Designing a minibinder against an InsJ-like helix-turn-helix domain

A small helical target poses a mixed chemical problem: its surface combines greasy side chains with charges, hydroxyls and exposed backbone, and a binder must cover the former while compensating the latter for lost water. The target here was the insertion element IS150 protein InsJ-like helix-turn-helix domain-containing protein of Pseudoalteromonas phenolica.

Target sequence: MQDLTLFVLEKQKQINIQPISFYKDKYHDDDKLAMANAYLDGRYTMAEIAAEFGVHYSTVSRAVAKCKT

Starting 94-residue binder: SLEEYLSIYYMGYDIFRNIAKKKGFSEKTEKRILKEAEKFAVDLGEYVTKDEKLYESFESISFDELLKEIKKVSKENPKVRKKLEKILKIIKNN

Predicted complex (target, then binder):
Amino acid sequence: MQDLTLFVLEKQKQINIQPISFYKDKYHDDDKLAMANAYLDGRYTMAEIAAEFGVHYSTVSRAVAKCKT
Amino acid sequence: SLEEYLSIYYMGYDIFRNIAKKKGFSEKTEKRILKEAEKFAVDLGEYVTKDEKLYESFESISFDELLKEIKKVSKENPKVRKKLEKILKIIKNN
Repeated sequence: MQDLTLFVLEKQKQINIQPISFYKDKYHDDDKLAMANAYLDGRYTMAEIAAEFGVHYSTVSRAVAKCKT
Repeated sequence: SLEEYLSIYYMGYDIFRNIAKKKGFSEKTEKRILKEAEKFAVDLGEYVTKDEKLYESFESISFDELLKEIKKVSKENPKVRKKLEKILKIIKNN
């Protein structure tokens, strides 16, 4: 269990820089739906989505959760 | 609430979904990691949402803060800890 943070970050480090503005354009003015679909389509991590939309990581997770209820 | 539970669930699941998909694991190993990530996410979501104060520590956090909170939870809850350790072992050995 030592240093879970570093282990996880190193294992996640491998891909890819894709603009996610496509989802912002597709889902005009519905950032929660855009974030949820960006994640559920499987192309982006929640951290990448959070950075692009300027929100907390947990905000992305709540958007995904709301989409699934 | 279900929304609160799912919010915690997906935070736990996302960590390992990202690893499973970004590292060059075999299809068999990827599916194994994702299956265990679901089990971890269930236990995490159940534990965190049963304690309002603990749930509040998961609101408005960054990814780095999430990992720190999960480390804390794993020290407190053997069920979550065992699930976490199992996943980490699969990742390390493949």

All structures and binding effects here were computed, and confirming them would take experiments. Each step made one or more swaps in the parent sequence, meaning the best binder up to that point.

1. Once glutamate 3 was changed to tyrosine, leucine 6 to phenylalanine and isoleucine 19 to glutamine, the binder was predicted to grip far more loosely than the parent sequence. The original residues, all in its first helix, had rested against target Lys66, Ala65 and Lys11, respectively. The variant could not be placed reliably. The new rings may have crowded the target, but no single swap could be blamed.

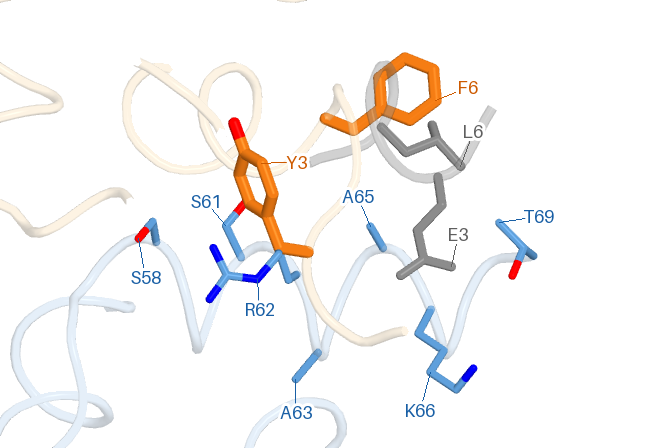
Leucine 6 to phenylalanine and glutamate 3 to tyrosine, overlaid on the earlier pose, with old side chains gray, new ones orange and target residues, including Ala65 and Lys66, blue. These views use one predicted model apiece and draw its polar contacts as dashes; the text counts only contacts that most of the models share.

2. With asparagine 18 changed to threonine, modelled affinity seemed about the same as that of the parent sequence, which was kept. Both small polar side chains lay against target Thr45, so threonine apparently did the same job in the first helix.

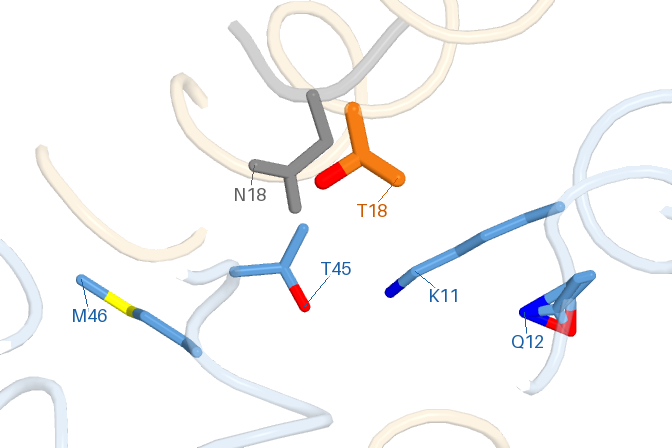
Asparagine 18 to threonine, with target Thr45 and Met46.

3. For the variant combining aspartate 14 to tryptophan, leucine 67 to asparagine and leucine 84 to valine, predicted affinity was far lower. Binder Asp14 had hydrogen-bonded to target Tyr39, Tyr57 and the Met46 backbone. Binder Leu67 had covered target Thr5 and Val8, while Leu84 only grazed target Met1. No dependable complex emerged. Putting a bulky ring into a polar network was a plausible cause, though it was not tested alone.

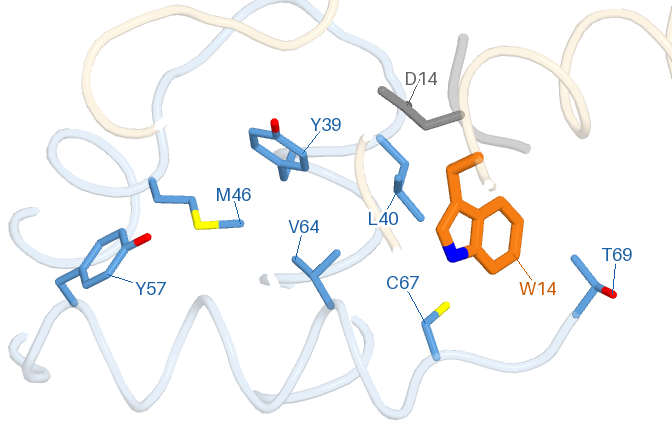
Aspartate 14 to tryptophan, with target Tyr39, Met46 and Tyr57.

4. After the swaps lysine 22 to isoleucine, glutamate 59 to glutamine and leucine 67 to tyrosine, the expected grip was looser. Binder residue 22 shifted from target Ile15 to Lys11, and residue 67 kept target Thr5 but lost Val8. The new Gln59 hydrogen-bonded to target Ser58 and Arg62, yet backbone bonds from binder Met11 to target Ser61 and binder Ile61 to target Ser58 disappeared. The losses may have outweighed the gains.

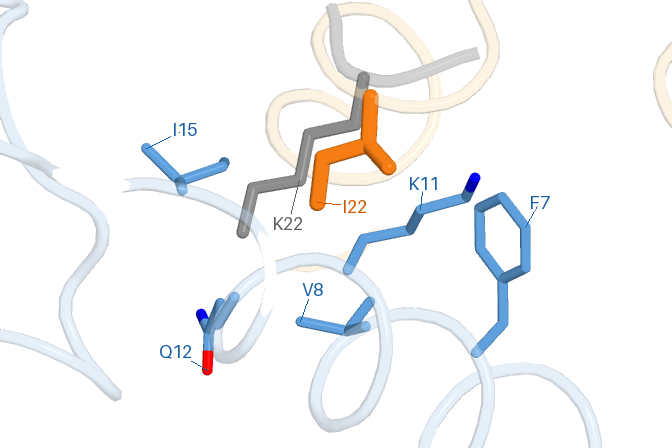
Lysine 22 to isoleucine, with target Lys11 and Ile15 and the old binder overlaid on the new pose.

5. Changing tyrosine 13 to leucine, leucine 44 to phenylalanine and serine 60 to lysine appeared to leave computed affinity about level. Binder residue 13 still brushed target Tyr39, and residue 44 stayed off the interface. The new Lys60 retained contact with target His56 but lost a backbone bond to Ser58. Gains and losses elsewhere perhaps cancelled, and the starting design remained the parent sequence.

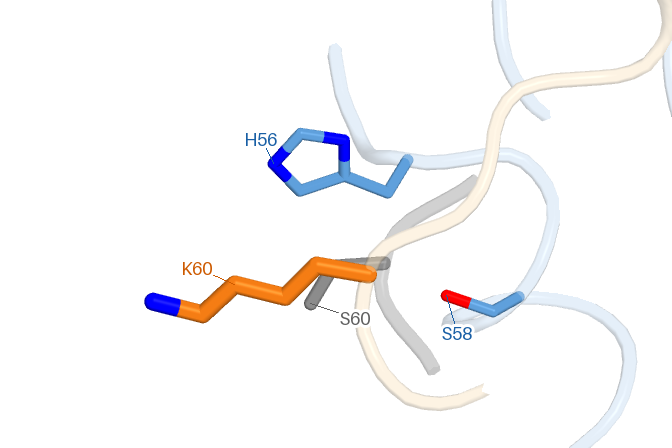
Serine 60 to lysine, with target His56 and Ser58.

6. For arginine 81 to methionine, predicted affinity was higher than that of the parent sequence, and the swap was carried forward. Neither side chain, in the binder's fifth helix, made lasting contact with the target, so the contacts did not explain the gain.

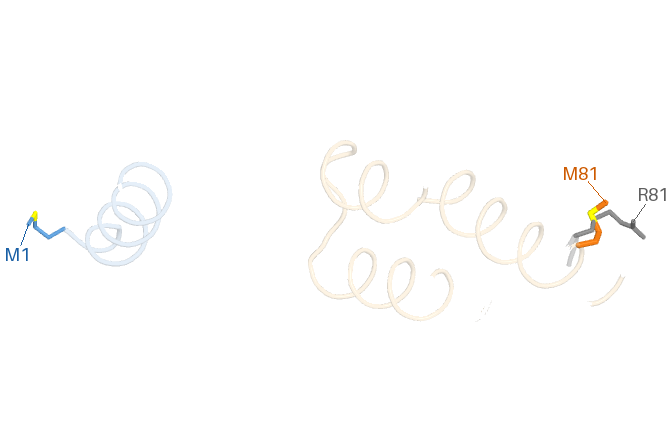
Arginine 81 to methionine, with target Met1.

7. Once serine 7 was changed to alanine and glutamate 59 to methionine, the binder was predicted to grip more tightly, and both swaps were kept. Like serine, Ala7 lay against target Arg62 and made a backbone hydrogen bond with Ser61, suggesting that the hydroxyl was dispensable. In the binder's third helix, Met59 settled against target Ser58 and Arg62, which glutamate had only skimmed, and added a backbone bond with Ser58. Hydrogen bonds elsewhere were rearranged. Either closer packing or alanine's preference for helices could have helped.

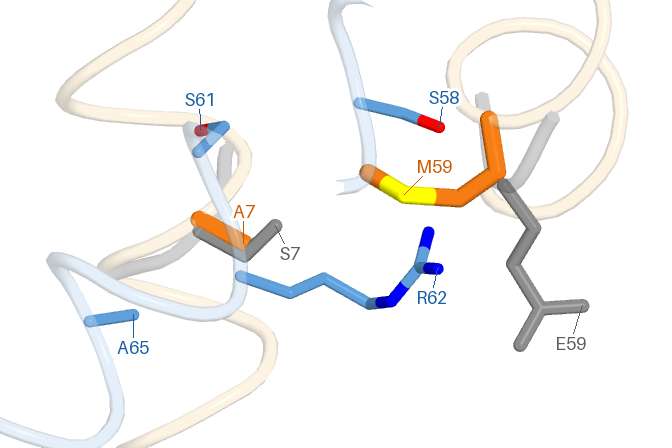
Serine 7 to alanine and glutamate 59 to methionine, with target Ser58, Ser61 and Arg62.

8. With aspartate 14 changed to asparagine and lysine 21 to arginine, modelled affinity appeared far lower. Binder Asp14 had hydrogen-bonded to target Tyr39 and the Met46 backbone, while binder Lys21 had bonded to the target's Arg43 backbone and formed a salt bridge with Glu48. The variant had no reliable placement. Asparagine replaces an acceptor oxygen with a donor group and removes the charge, which could have disrupted these bonds, although the larger arginine may also have mattered.

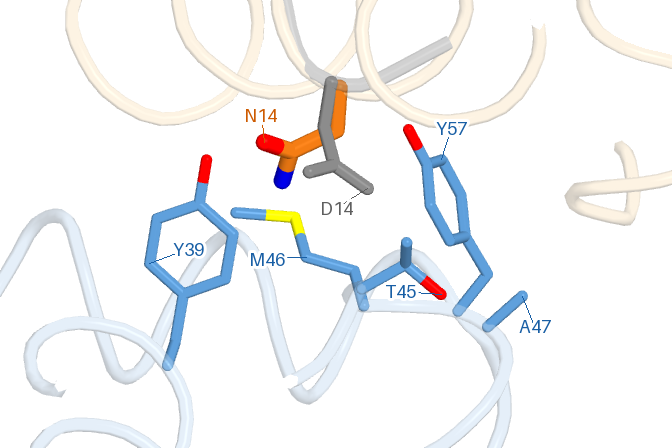
Aspartate 14 to asparagine, overlaid on the earlier pose, with target Tyr39, Thr45 and Met46.

9. For glutamate 65 to asparagine, expected affinity was similar, and the parent sequence stood. This position in the binder's fourth helix held no steady contact with the target in either form, so its charge seemed unimportant.

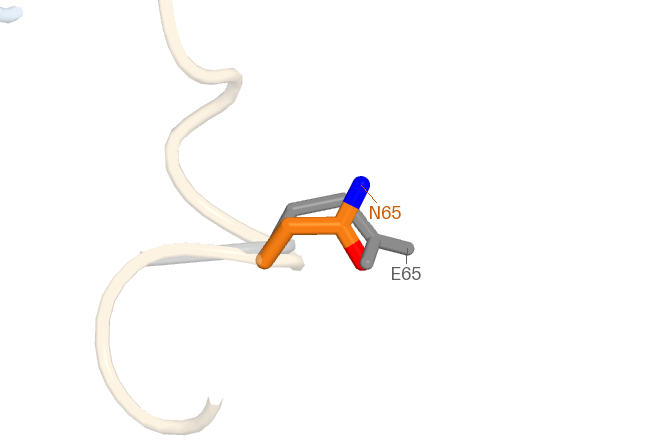
Glutamate 65 to asparagine, with no target residue near enough to show.

10. After the swaps alanine 7 to aspartate and methionine 59 to leucine, the predicted grip was far looser. The old residues had both touched target Arg62, and the variant gave no trustworthy complex. An acid near arginine might look attractive, but aspartate is costly to bury and suits helices poorly. Branched leucine might also have fitted less well than flexible methionine.

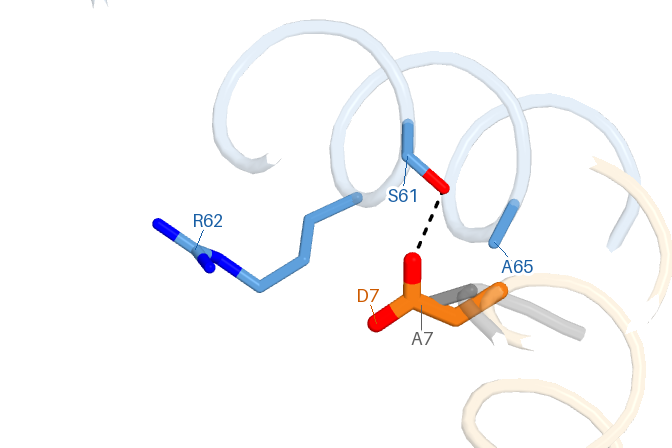
Alanine 7 to aspartate, with target Ser61, Arg62 and Ala65.

11. Changing isoleucine 61 to leucine seemed to leave computed affinity much as it was, and the swap was dropped. This binder loop residue kept its backbone hydrogen bond with target His56 and added one with Tyr57. Meanwhile, binder Phe63 lost its packing against target Ala47 and Tyr57, possibly offsetting the gain.

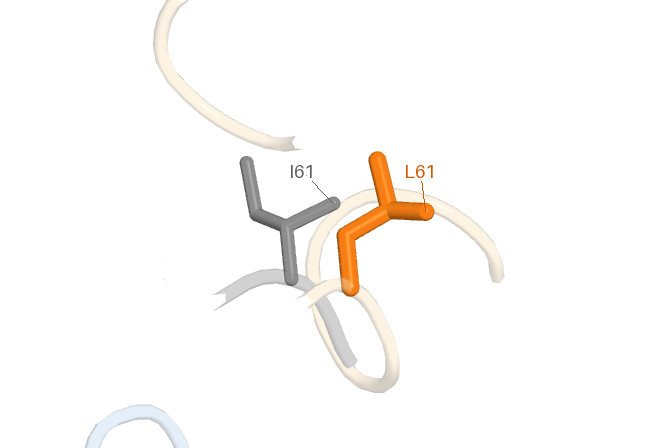
Isoleucine 61 to leucine, with no target residue near enough to show.

12. For aspartate 43 to glutamate, predicted affinity was similar to that of the parent sequence, which was retained. The swap preserved a charge in the binder's second helix, off the interface. A new contact between binder Arg17 and target Gly42 brought no evident benefit.

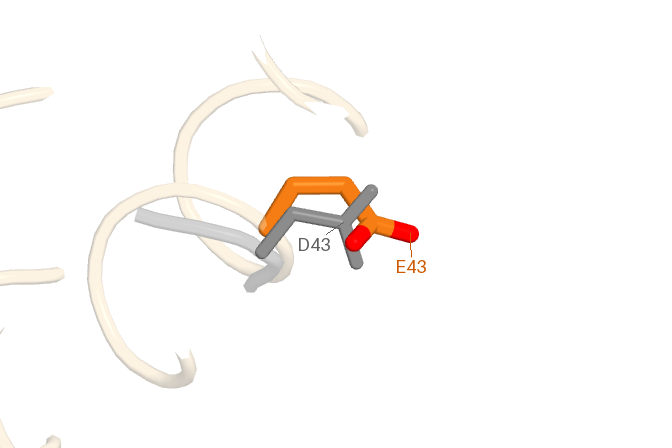
Aspartate 43 to glutamate, with no target residue in range.

13. Once methionine 11 was changed to leucine, the binder was expected to grip far more loosely. From the first helix, Met11 had nestled against target Tyr57 and Ser61, whereas the leucine variant could not be positioned with confidence. Both side chains are hydrophobic and similar in size, which pointed to shape as the likely problem.

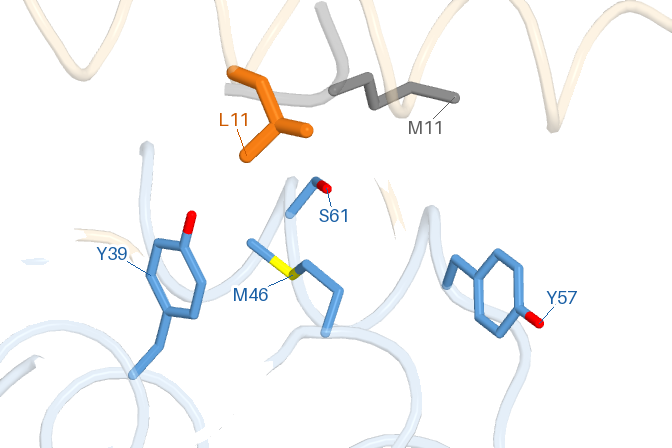
Methionine 11 to leucine, with target Met46, Tyr57 and Ser61.

14. With methionine 11 changed to isoleucine, modelled affinity appeared higher, and this variant became the parent sequence. Ile11 kept the contacts with target Tyr57 and Ser61 and also reached target Met46. Isoleucine branches one carbon closer to the backbone than leucine, so it probably placed its bulk where this patch had room.

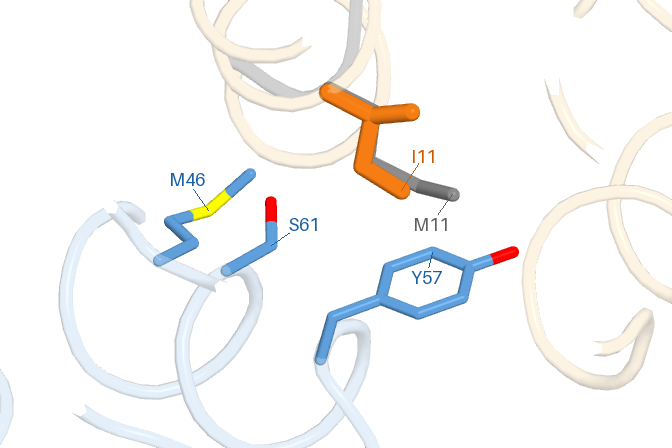
Methionine 11 to isoleucine, with target Met46, Tyr57 and Ser61.

15. For isoleucine 11 to arginine, predicted affinity was far lower. Isoleucine had fitted among target Met46, Tyr57 and Ser61, but arginine yielded no credible arrangement. A long, charged side chain presumably could neither fit this largely nonpolar patch nor stay hydrated there.

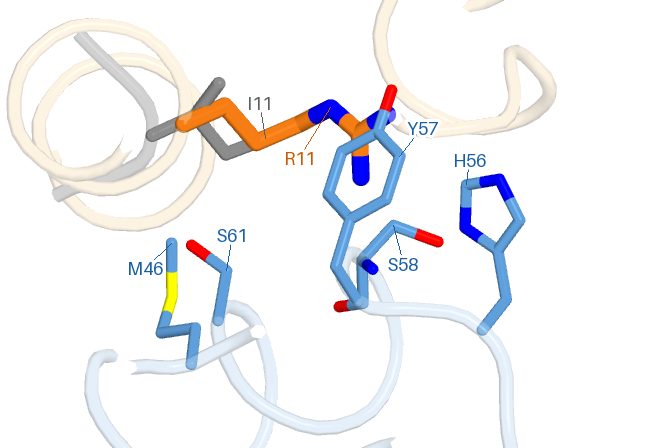
Isoleucine 11 to arginine, overlaid on the earlier pose, with target Met46, Tyr57 and Ser61.

16. After the swaps tyrosine 47 to phenylalanine and methionine 81 to glutamate, the computed grip was about as tight as before, and neither was adopted. Neither binder position engaged the target steadily, before or after. The tolerance of glutamate hinted that step 6 had owed more to removing arginine than to adding methionine.

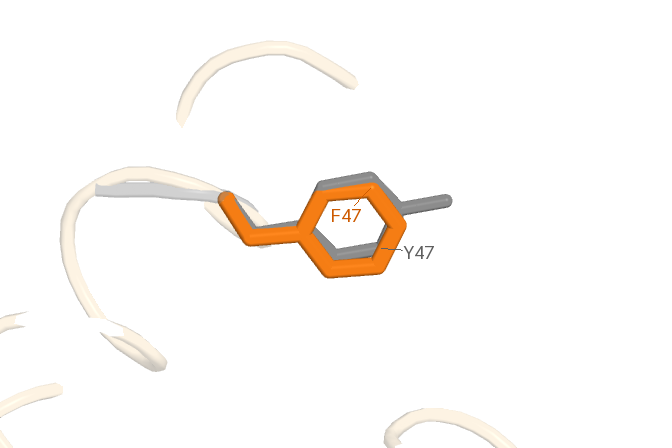
Tyrosine 47 to phenylalanine, with no target residue in range.

17. Changing methionine 59 to glutamate appeared to lower predicted affinity, so methionine stayed. Glutamate formed a salt bridge with target Arg62 and added a backbone bond with His56, but gave up methionine's packing against Arg62. Binder Arg17 also lost its bond to the target's Gly42 backbone. This reversal isolated one swap from step 7 and suggested that packing here was worth more than an ion pair, whose partners must shed water to meet.

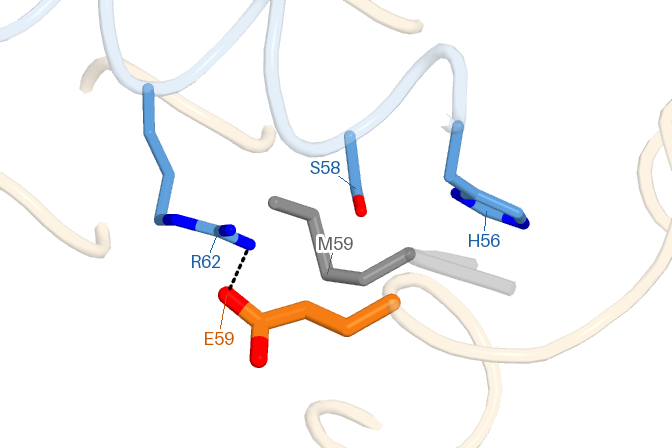
Methionine 59 to glutamate, with target His56, Ser58 and Arg62 and the old binder overlaid on the new pose.

18. For the variant combining glutamate 4 to proline, asparagine 18 to aspartate and glutamate 30 to lysine, expected affinity was higher, and all three swaps were kept. Binder Asp18 preserved the hydrogen bond that asparagine had by then made with target Thr45 and also packed against it. Binder positions 4 and 30 had no persistent target contact, and binder Leu2 lost touch with target Thr69. Asp18 offered the most visible explanation, but its contribution was not isolated.

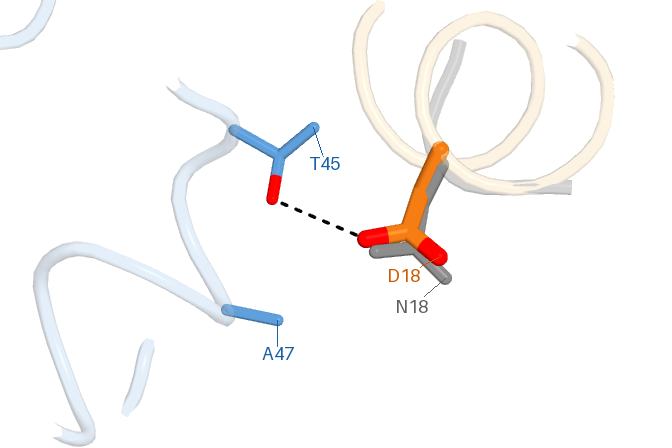
Asparagine 18 to aspartate, with target Thr45 and Ala47.

19. Once alanine 7 was changed to isoleucine and tyrosine 10 to isoleucine, the binder was predicted to grip far more loosely. Ala7 had sat by target Ser61 and Arg62, and Tyr10 had spanned target Tyr39, Val64 and Lys68. No convincing complex remained. Crowding at the first position, loss of the broad ring at the second, or both could have been responsible.

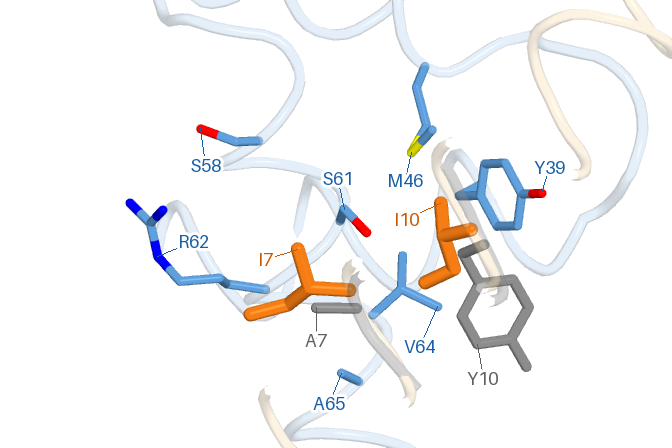
Tyrosine 10 to isoleucine and alanine 7 to isoleucine, overlaid on the earlier pose, with target Tyr39, Ser61, Arg62 and Val64.

The best design overall came from step 18 and carried Pro4, Ala7, Ile11, Asp18, Lys30, Met59 and Met81. It was predicted to bind far better than the starting design, through a confidently modelled interface.

Final sequence: SLEPYLAIYYIGYDIFRDIAKKKGFSEKTKKRILKEAEKFAVDLGEYVTKDEKLYESFMSISFDELLKEIKKVSKENPKVMKKLEKILKIIKNN

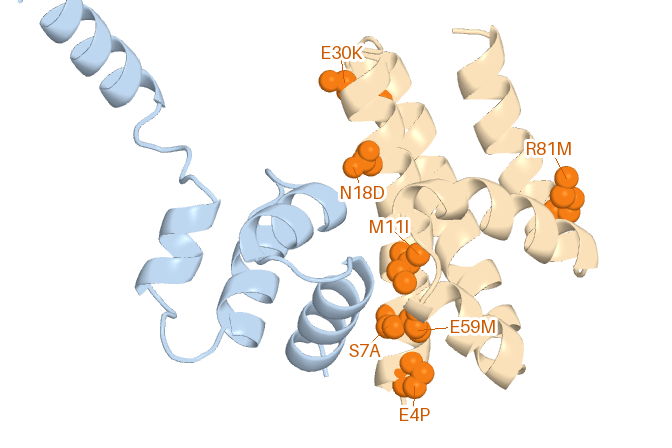
The whole final complex, with the target pale blue, the binder pale orange and side chains that differ from the start as orange spheres.

The predictions favored a binder whose first helix carried most of the interface. Its packing face used a small Ala7 beside target Ser61 and Arg62, an aromatic Tyr10 across target Tyr39, Val64 and Lys68, and Ile11 against target Met46, Tyr57 and Ser61. Farther along, the chemistry turned polar: binder Asp14 bonded to target Tyr39 and the Met46 backbone, binder Asp18 to target Thr45, and binder Arg17 and Lys21 to the target's loop backbone from Gly42 to Tyr44, with Lys21 also pairing with target Glu48. A second patch combined binder Met59 against target Ser58 and Arg62, backbone bonds from binder Phe58 and Ile61, and binder Phe63 and Leu66 against target Tyr57.

Single swaps gave the firmest advice: prefer isoleucine at binder position 11 and avoid leucine or arginine there, choose methionine over glutamate at 59, and avoid arginine at 81, though contacts did not reveal why. Combined swaps argued more tentatively against bulk or charge at binder position 7 and against replacing binder Tyr10 or Asp14.